# Fitting a helical minibinder to a UPF0149 family protein

The target, a UPF0149 family protein from a Gammaproteobacteria bacterium, poses a problem of mixed chemistry. Its helices and loops set oily side chains among acids, amides and lysines. A binder must cover the oily parts without stranding the polar groups, which give up their water when two proteins meet.

Target sequence: MDLLQIKLNTFISRIDSPFSINEVCGYLTGFAVSNKPVDSYFPALEMFFSDVSKPEKNQPDYKIVTDNIVFIKQSVDNGLPIFPFNDEDDFQFKLMALGEWSKSFILSINFLIQKKLLKNTLDYQEILHDLTEISKVGHNYDINDTDDIDKYYQEISAYVLSAVSHIYSVSKEDSSHNDQ

The starting binder, 66 residues long: SPMTRKEFLRAIKRADTTQEVKDAIEKLIESNPGMTDEQKGFAVFIGYEMGRLDADSEEKKRRRRR

Structure prediction before any mutation:
């Protein structure tokens, strides 16, 4: 976990948020792949975080959130989305964290589609279906075979990263392509 | 007592039934008369979307058995 992410997790805990850092980061990544201006991410989080007062621009907590937003956008633009959990974490925990992340990513994409800020295509529907199934994995006892859990985690985490990159590419094409 | 947006989000994350989601949305709106139509629309969206994404008849059956 990067130092920026540790600071964000501490902020989330201090405000007693109903959402984990995995859910926050998944939600923000959906905005990033949709190529929304980074200035729009913090207002979107305010609606998601409920009654937490937005920190004033001169407060340290404002910079913690905006630094993480920039970090997420840069990672997406570089084709390397970053999860807020450690590679050293056990695979069961990582599967659950990835499920939380994926659920919030789907939530943000569906929100943007509903608002007509992202075009809903057939490519998105297949990807969102697969990510929905992945979001449920962390509670499944059928994946407790320790010999296969490492391979299973590697396969689904690779799929999630590929899906994020694909949505990013389609979103850029949709933004540049208008009926002429 | 008035429902805060934080309490609403917790209620939605814990909800097991569509009726629990409906009740939480109604209580939030009644508790917050200053909400805009956009804010109300978001509350409806997140309430039902969280339930839909959590919906797996096998998963909900397993939670109820516990």

At the outset, the binder's helix 1 lies against the target loop carrying Asp16, Pro18 and Phe19, while its helix 3 runs across the target's Met47, Leu107 and Phe111. Each trial edits the best design so far, called the baseline, and is judged against it. All structures and outcomes here are computed predictions, scored at the interface rather than measured.

Trial 1. L9F/E58P ranks better than the starting design. In helix 1, Phe9 covers the target's Pro18 and Phe19 as leucine did, but with a broad aromatic face. In helix 4, Glu58 had no steady partner, whereas Pro58 rests against the target's His139 and Asn140. Either change could be helping, and both enter the baseline.

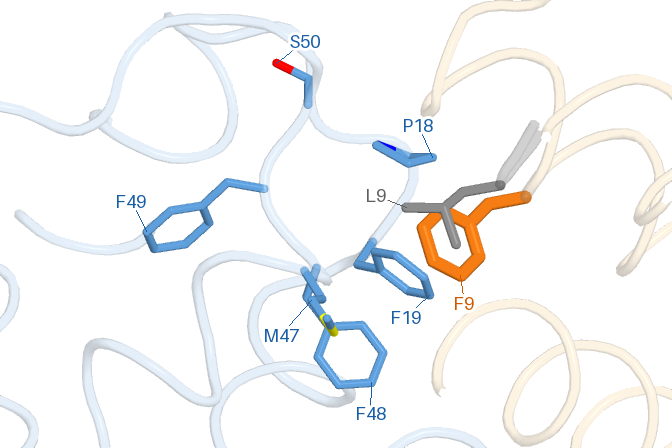
L9F near the target's Pro18, Phe19, Met47 and Phe48, with the old side chain gray, the new one orange and target residues blue. Each close-up shows one of several predicted models, with close polar atoms joined by dashes; some don't hold up in repeat predictions, and the text doesn't count them.

Trial 2. E38A is predicted to be deleterious. Glu38, early in helix 3, only grazes the target's Met47, and alanine makes no lasting contact. So small a loss hardly explains the result, though an acid near the start of a helix may help steady it. Glu38 stays.

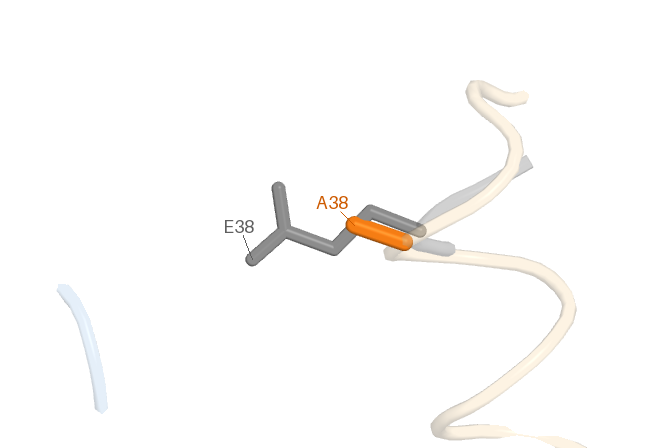
E38A, with no target residue near enough to draw.

Trial 3. F45M/I46V is inferior by the score and is dropped. Met45 keeps the phenylalanine's contacts with the target's Asn110, Phe111 and Gln114 and adds Leu107, which Val46 touches just as isoleucine did. Trading a rigid ring for a flexible chain while trimming its neighbor may loosen this part of helix 3, even with the same partners in reach.

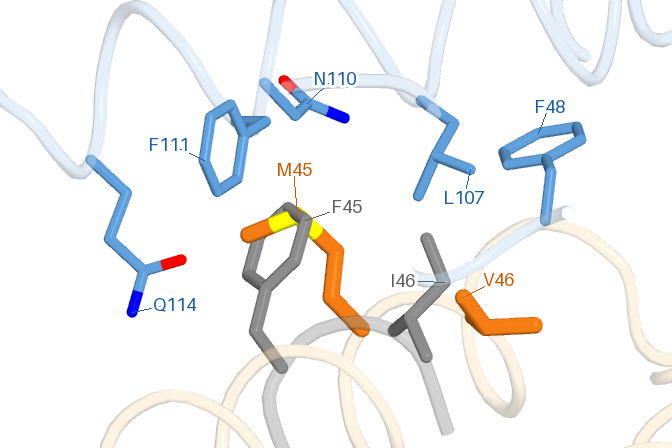
F45M/I46V beside the target's Phe48, Leu107, Asn110, Phe111 and Gln114.

Trial 4. F42G/P58N ranks far worse. Phe42 in helix 3 lay against the target's Met47 and Phe111, and glycine has no side chain to reach them. Asn58 likewise lets go of the target's His139 and Asn140. Removing a large ring and putting a flexible residue into a helix looks like the greater cost, but the pair cannot prove it. Neither edit is kept.

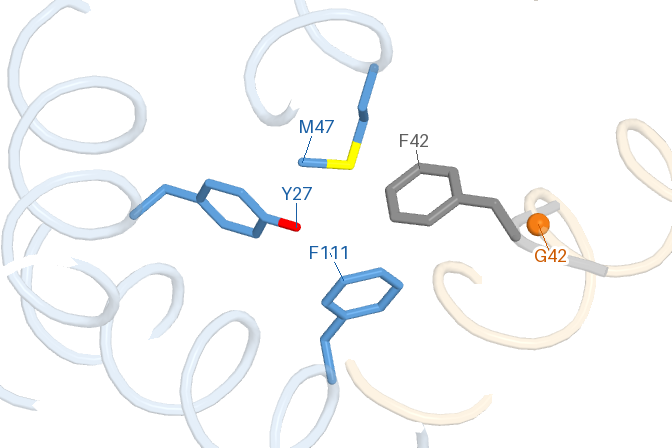
F42G beside the target's Tyr27, Met47 and Phe111.

Trial 5. I46T/E49D is expected to be a much weaker binder, and the model cannot place it on the target with confidence. In the baseline, which stands, both residues touch the target's Leu107, and Glu49 hydrogen-bonds to its Asn110. Threonine would bring a hydroxyl to an oily spot, while aspartate would keep the charge but shorten the reach. Either could be damaging.

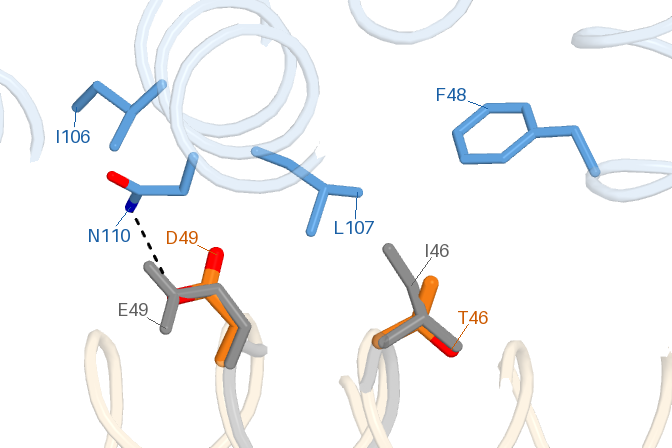
I46T/E49D near the target's Phe48, Ile106, Leu107 and Asn110.

Trial 6. With K13E/E49K, predicted binding falls sharply, and again no reliable complex emerges. Lys13 in helix 1 normally hydrogen-bonds to the backbone of the target's Pro18, lies on its Phe19 and forms a salt bridge with its Glu23. Glutamate would face that acid with a like charge, while Lys49 would reverse the charge beside the target's Asn110. Both edits are discarded, with their separate costs unknown.

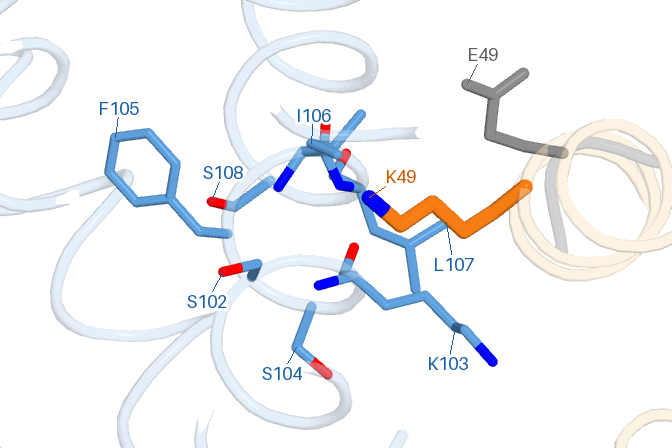
E49K, laid onto the earlier design's pose, near the target's Lys103, Ile106 and Leu107.

Trial 7. R5Y/E38D is superior by the score. Arg5 in helix 1 made a backbone hydrogen bond to the target's Asp51. Tyr5 keeps that bond and also packs against the target's Met47 and Asp51, and a ring is well suited to covering methionine. Asp38 preserves the negative charge but has no steady contact. Tyrosine is the likelier source of the gain, though it is not tested alone, and both edits carry forward.

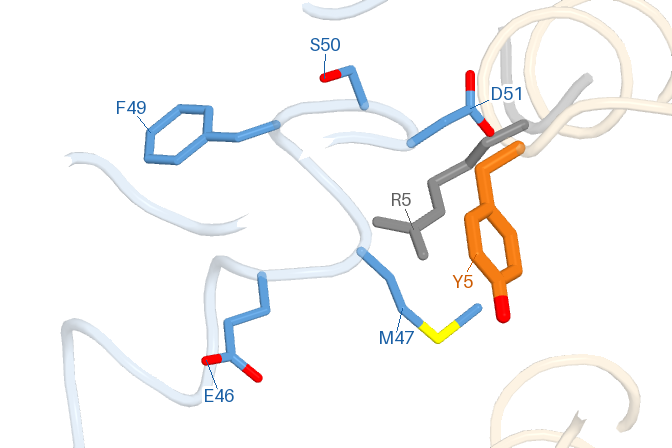
R5Y beside the target's Glu46, Met47, Ser50 and Asp51.

Trial 8. A24L is predicted to diminish binding. Neither residue at this helix 2 position has a steady contact with the target. Elsewhere, the binder's Met50 leaves the target's Phe19, while its Arg10 and Ala55 gain contacts. The extra bulk may nudge the binder's helices, but the contacts offer no clear explanation. Ala24 remains.

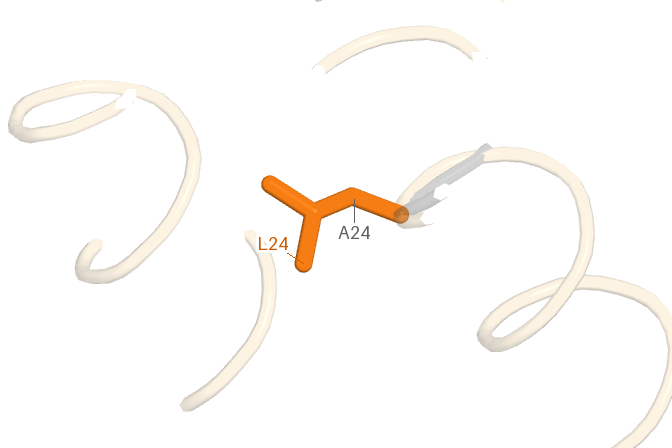
A24L, with no target residue within drawing distance.

Trial 9. R10M/K13L ranks far worse, and its position on the target becomes uncertain. Arg10 supplied a salt bridge to the target's Asp16 and a hydrogen bond to that residue's backbone, while Lys13 paired with its Glu23. Methionine and leucine side chains can do none of this, suggesting that this edge of the site needs positive charges and hydrogen-bond donors. The baseline keeps both basic residues.

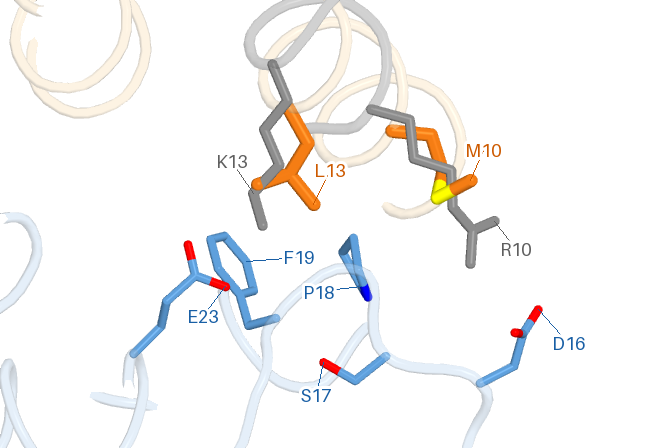
R10M/K13L, laid onto the earlier design's pose, by the target's Asp16, Pro18, Phe19 and Glu23.

Trial 10. G51L is predicted to be beneficial and joins the baseline. Neither glycine nor leucine at this helix 3 position makes a steady target contact, yet the binder's Tyr5 and Asn32 now reach the target's Val52, and its Arg10 settles on the target's Pro18. The effect appears indirect. Leucine favors helices much more than glycine does, and it may firm up the fold.

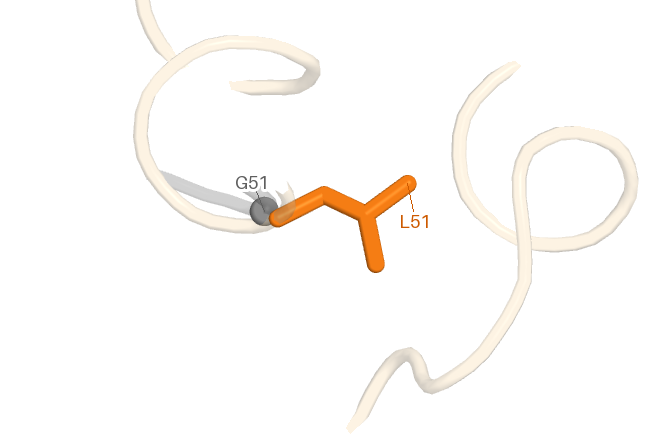
G51L, with no target residue close enough to show.

Trial 11. E49Y is predicted to be strongly deleterious and is set aside. Tyrosine still touches the target's Leu107 and hydrogen-bonds to its Asn110, so those contacts are not enough. Farther off, the binder's Tyr5 and Asn32 lose the target's Val52. The missing charge or the ring's bulk may be responsible.

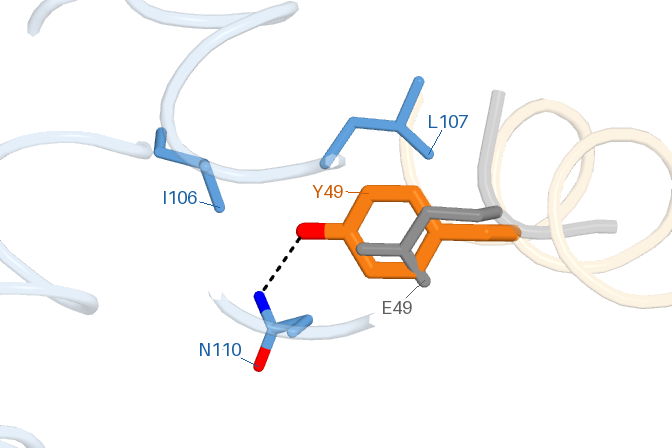
E49Y beside the target's Ile106, Leu107 and Asn110.

Trial 12. E49R also ranks far worse. Arginine lies against the target's Leu107 and Asn110 but lacks glutamate's hydrogen bond, and the contacts with the target's Val52 disappear again. A positive charge may be unwelcome on a target helix that already carries Lys103. Glu49 is retained.

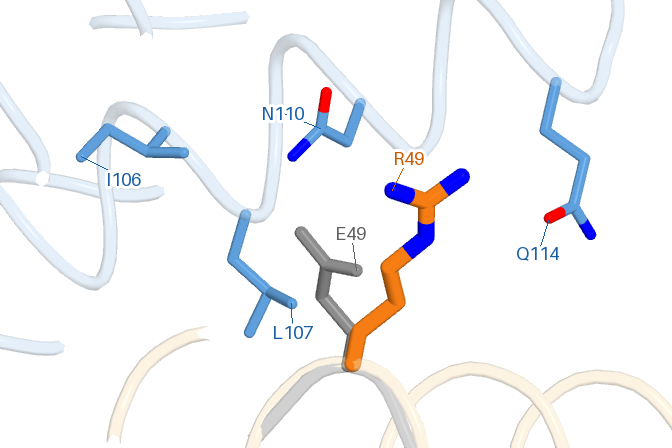
E49R beside the target's Ile106, Leu107, Asn110 and Gln114.

Trial 13. K13D/F42Y is far inferior by the score and goes no further. Asp13 gives up the target's Pro18, Phe19 and Glu23 and merely brushes its Lys103. The binder's Arg10 also loses its bonds to the target's Asp16. Tyr42 keeps the target's Ala44, Met47 and Phe111 but loses its Tyr27. The broken polar network points to the charge reversal, although the added hydroxyl may contribute.

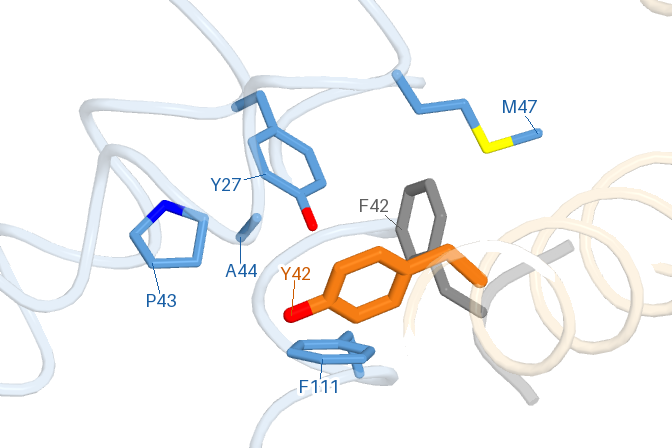
F42Y among the target's Tyr27, Pro43, Ala44, Met47 and Phe111.

Trial 14. I46Y/E59M is predicted to be neutral. Tyr46 keeps isoleucine's contact with the target's Leu107 and extends to its Phe19. In helix 4, Met59 packs against the target's His139, which glutamate only skimmed. Meanwhile, the binder's Leu53 loses the target's Leu107 and its Asn32 loses the target's Val52, so gains and losses may cancel. The baseline is unchanged.

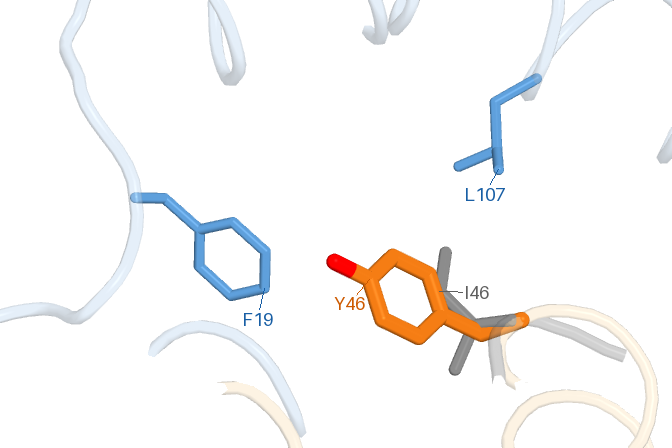
I46Y beside the target's Phe19 and Leu107.

Trial 15. L53M is expected to be a weaker binder. Leu53, late in helix 3, nestles among the target's Lys103, Ile106, Leu107 and Thr132. Methionine keeps the others but misses Thr132, suggesting that a branched side chain fills this spot better than a slender, flexible one. Leucine stays.

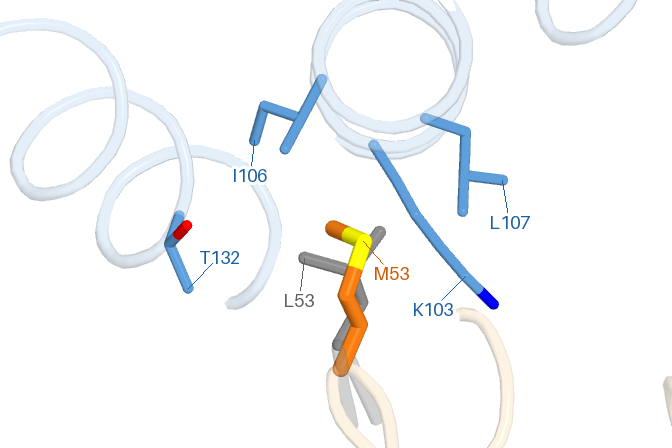
L53M among the target's Lys103, Ile106, Leu107 and Thr132.

Trial 16. F9L/R62A ranks worse and is not adopted. In this baseline, Phe9 spans the target's Phe19, Met47 and Phe48, whereas leucine reaches only its Pro18 and Phe19. Ala62 in helix 4 gives up the arginine's contact with the target's Tyr141. The result agrees with trial 1 in suggesting a ring at position 9, but again a second edit clouds the comparison.

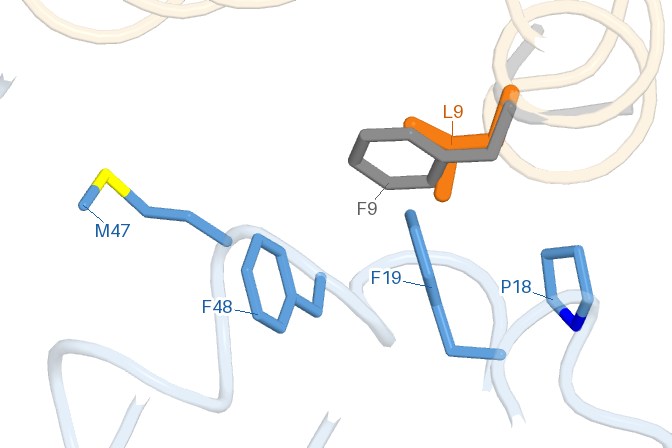
F9L near the target's Pro18, Phe19, Met47 and Phe48.

Trial 17. E49H is predicted to diminish binding, so glutamate remains. Histidine touches the target's Asn110 without the hydrogen bond and leaves its Leu107. Tyrosine kept both and still lost ground, so the best inference across this position is that glutamate's charge and slim reach matter together.

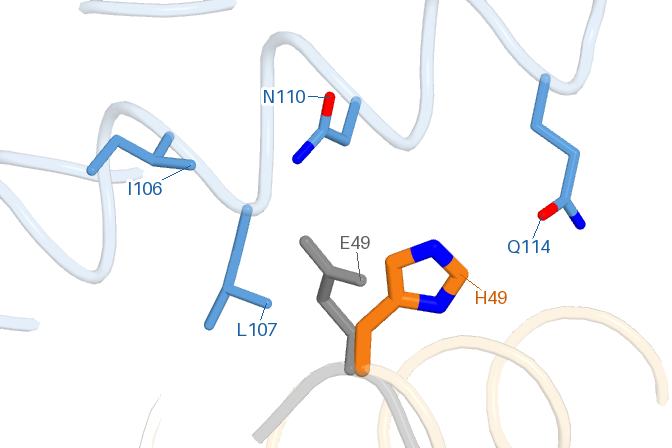
E49H near the target's Ile106, Leu107, Asn110 and Gln114.

Trial 18. E59D ranks about level with the baseline. Aspartate exchanges a glancing contact with the target's His139 for a hydrogen bond to its Tyr141. A new bond at the rim may earn little because water competes for the same groups. The edit is not carried forward.

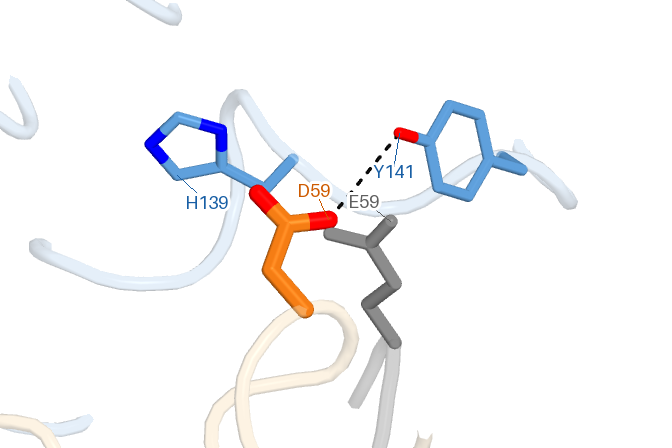
E59D near the target's His139 and Tyr141, with the old binder laid onto the new pose.

The best design overall is the baseline from trial 10, carrying R5Y/L9F/E38D/G51L/E58P. It ranks far better than the start, and its interface is predicted with confidence.

Final sequence: SPMTYKEFFRAIKRADTTQEVKDAIEKLIESNPGMTDDQKGFAVFIGYEMLRLDADSPEKKRRRRR

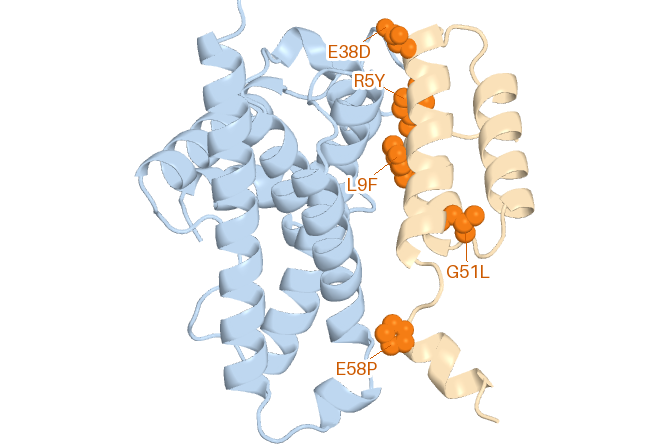
The final complex, with the target pale blue, the binder pale orange and side chains that differ from the start as orange spheres.

What does this target want from a binder? The predictions favor aromatic cover for its oily patch. The binder's Tyr5, Phe9 and Phe42 converge on the target's Met47, with Phe9 also reaching its Phe19 and Phe48, and Phe42 its Tyr27 and Phe111. Most evidence for these rings comes from paired edits. Along helix 3, the favored side chains are a ring at 45 against the target's Phe111, a sizable hydrophobic residue at 46 against its Leu107, and leucine at 53 reaching its Thr132.

Around that core, the predictions favor specific charges: Arg10 and Lys13 facing the target's Asp16 and Glu23, and Glu49 at its Asn110, the best-supported choice of all. The binder's Asp54 also pairs with the target's Lys103, though no trial tests it. An acid at 38, leucine at 51 and alanine at 24 seem to help mainly through the binder's own structure, while position 59 appears tolerant.

The changes to avoid, by these predictions, are replacing Glu49, removing or reversing the positive charges at 10 and 13, and shrinking the hydrophobic side chains at the center of the interface.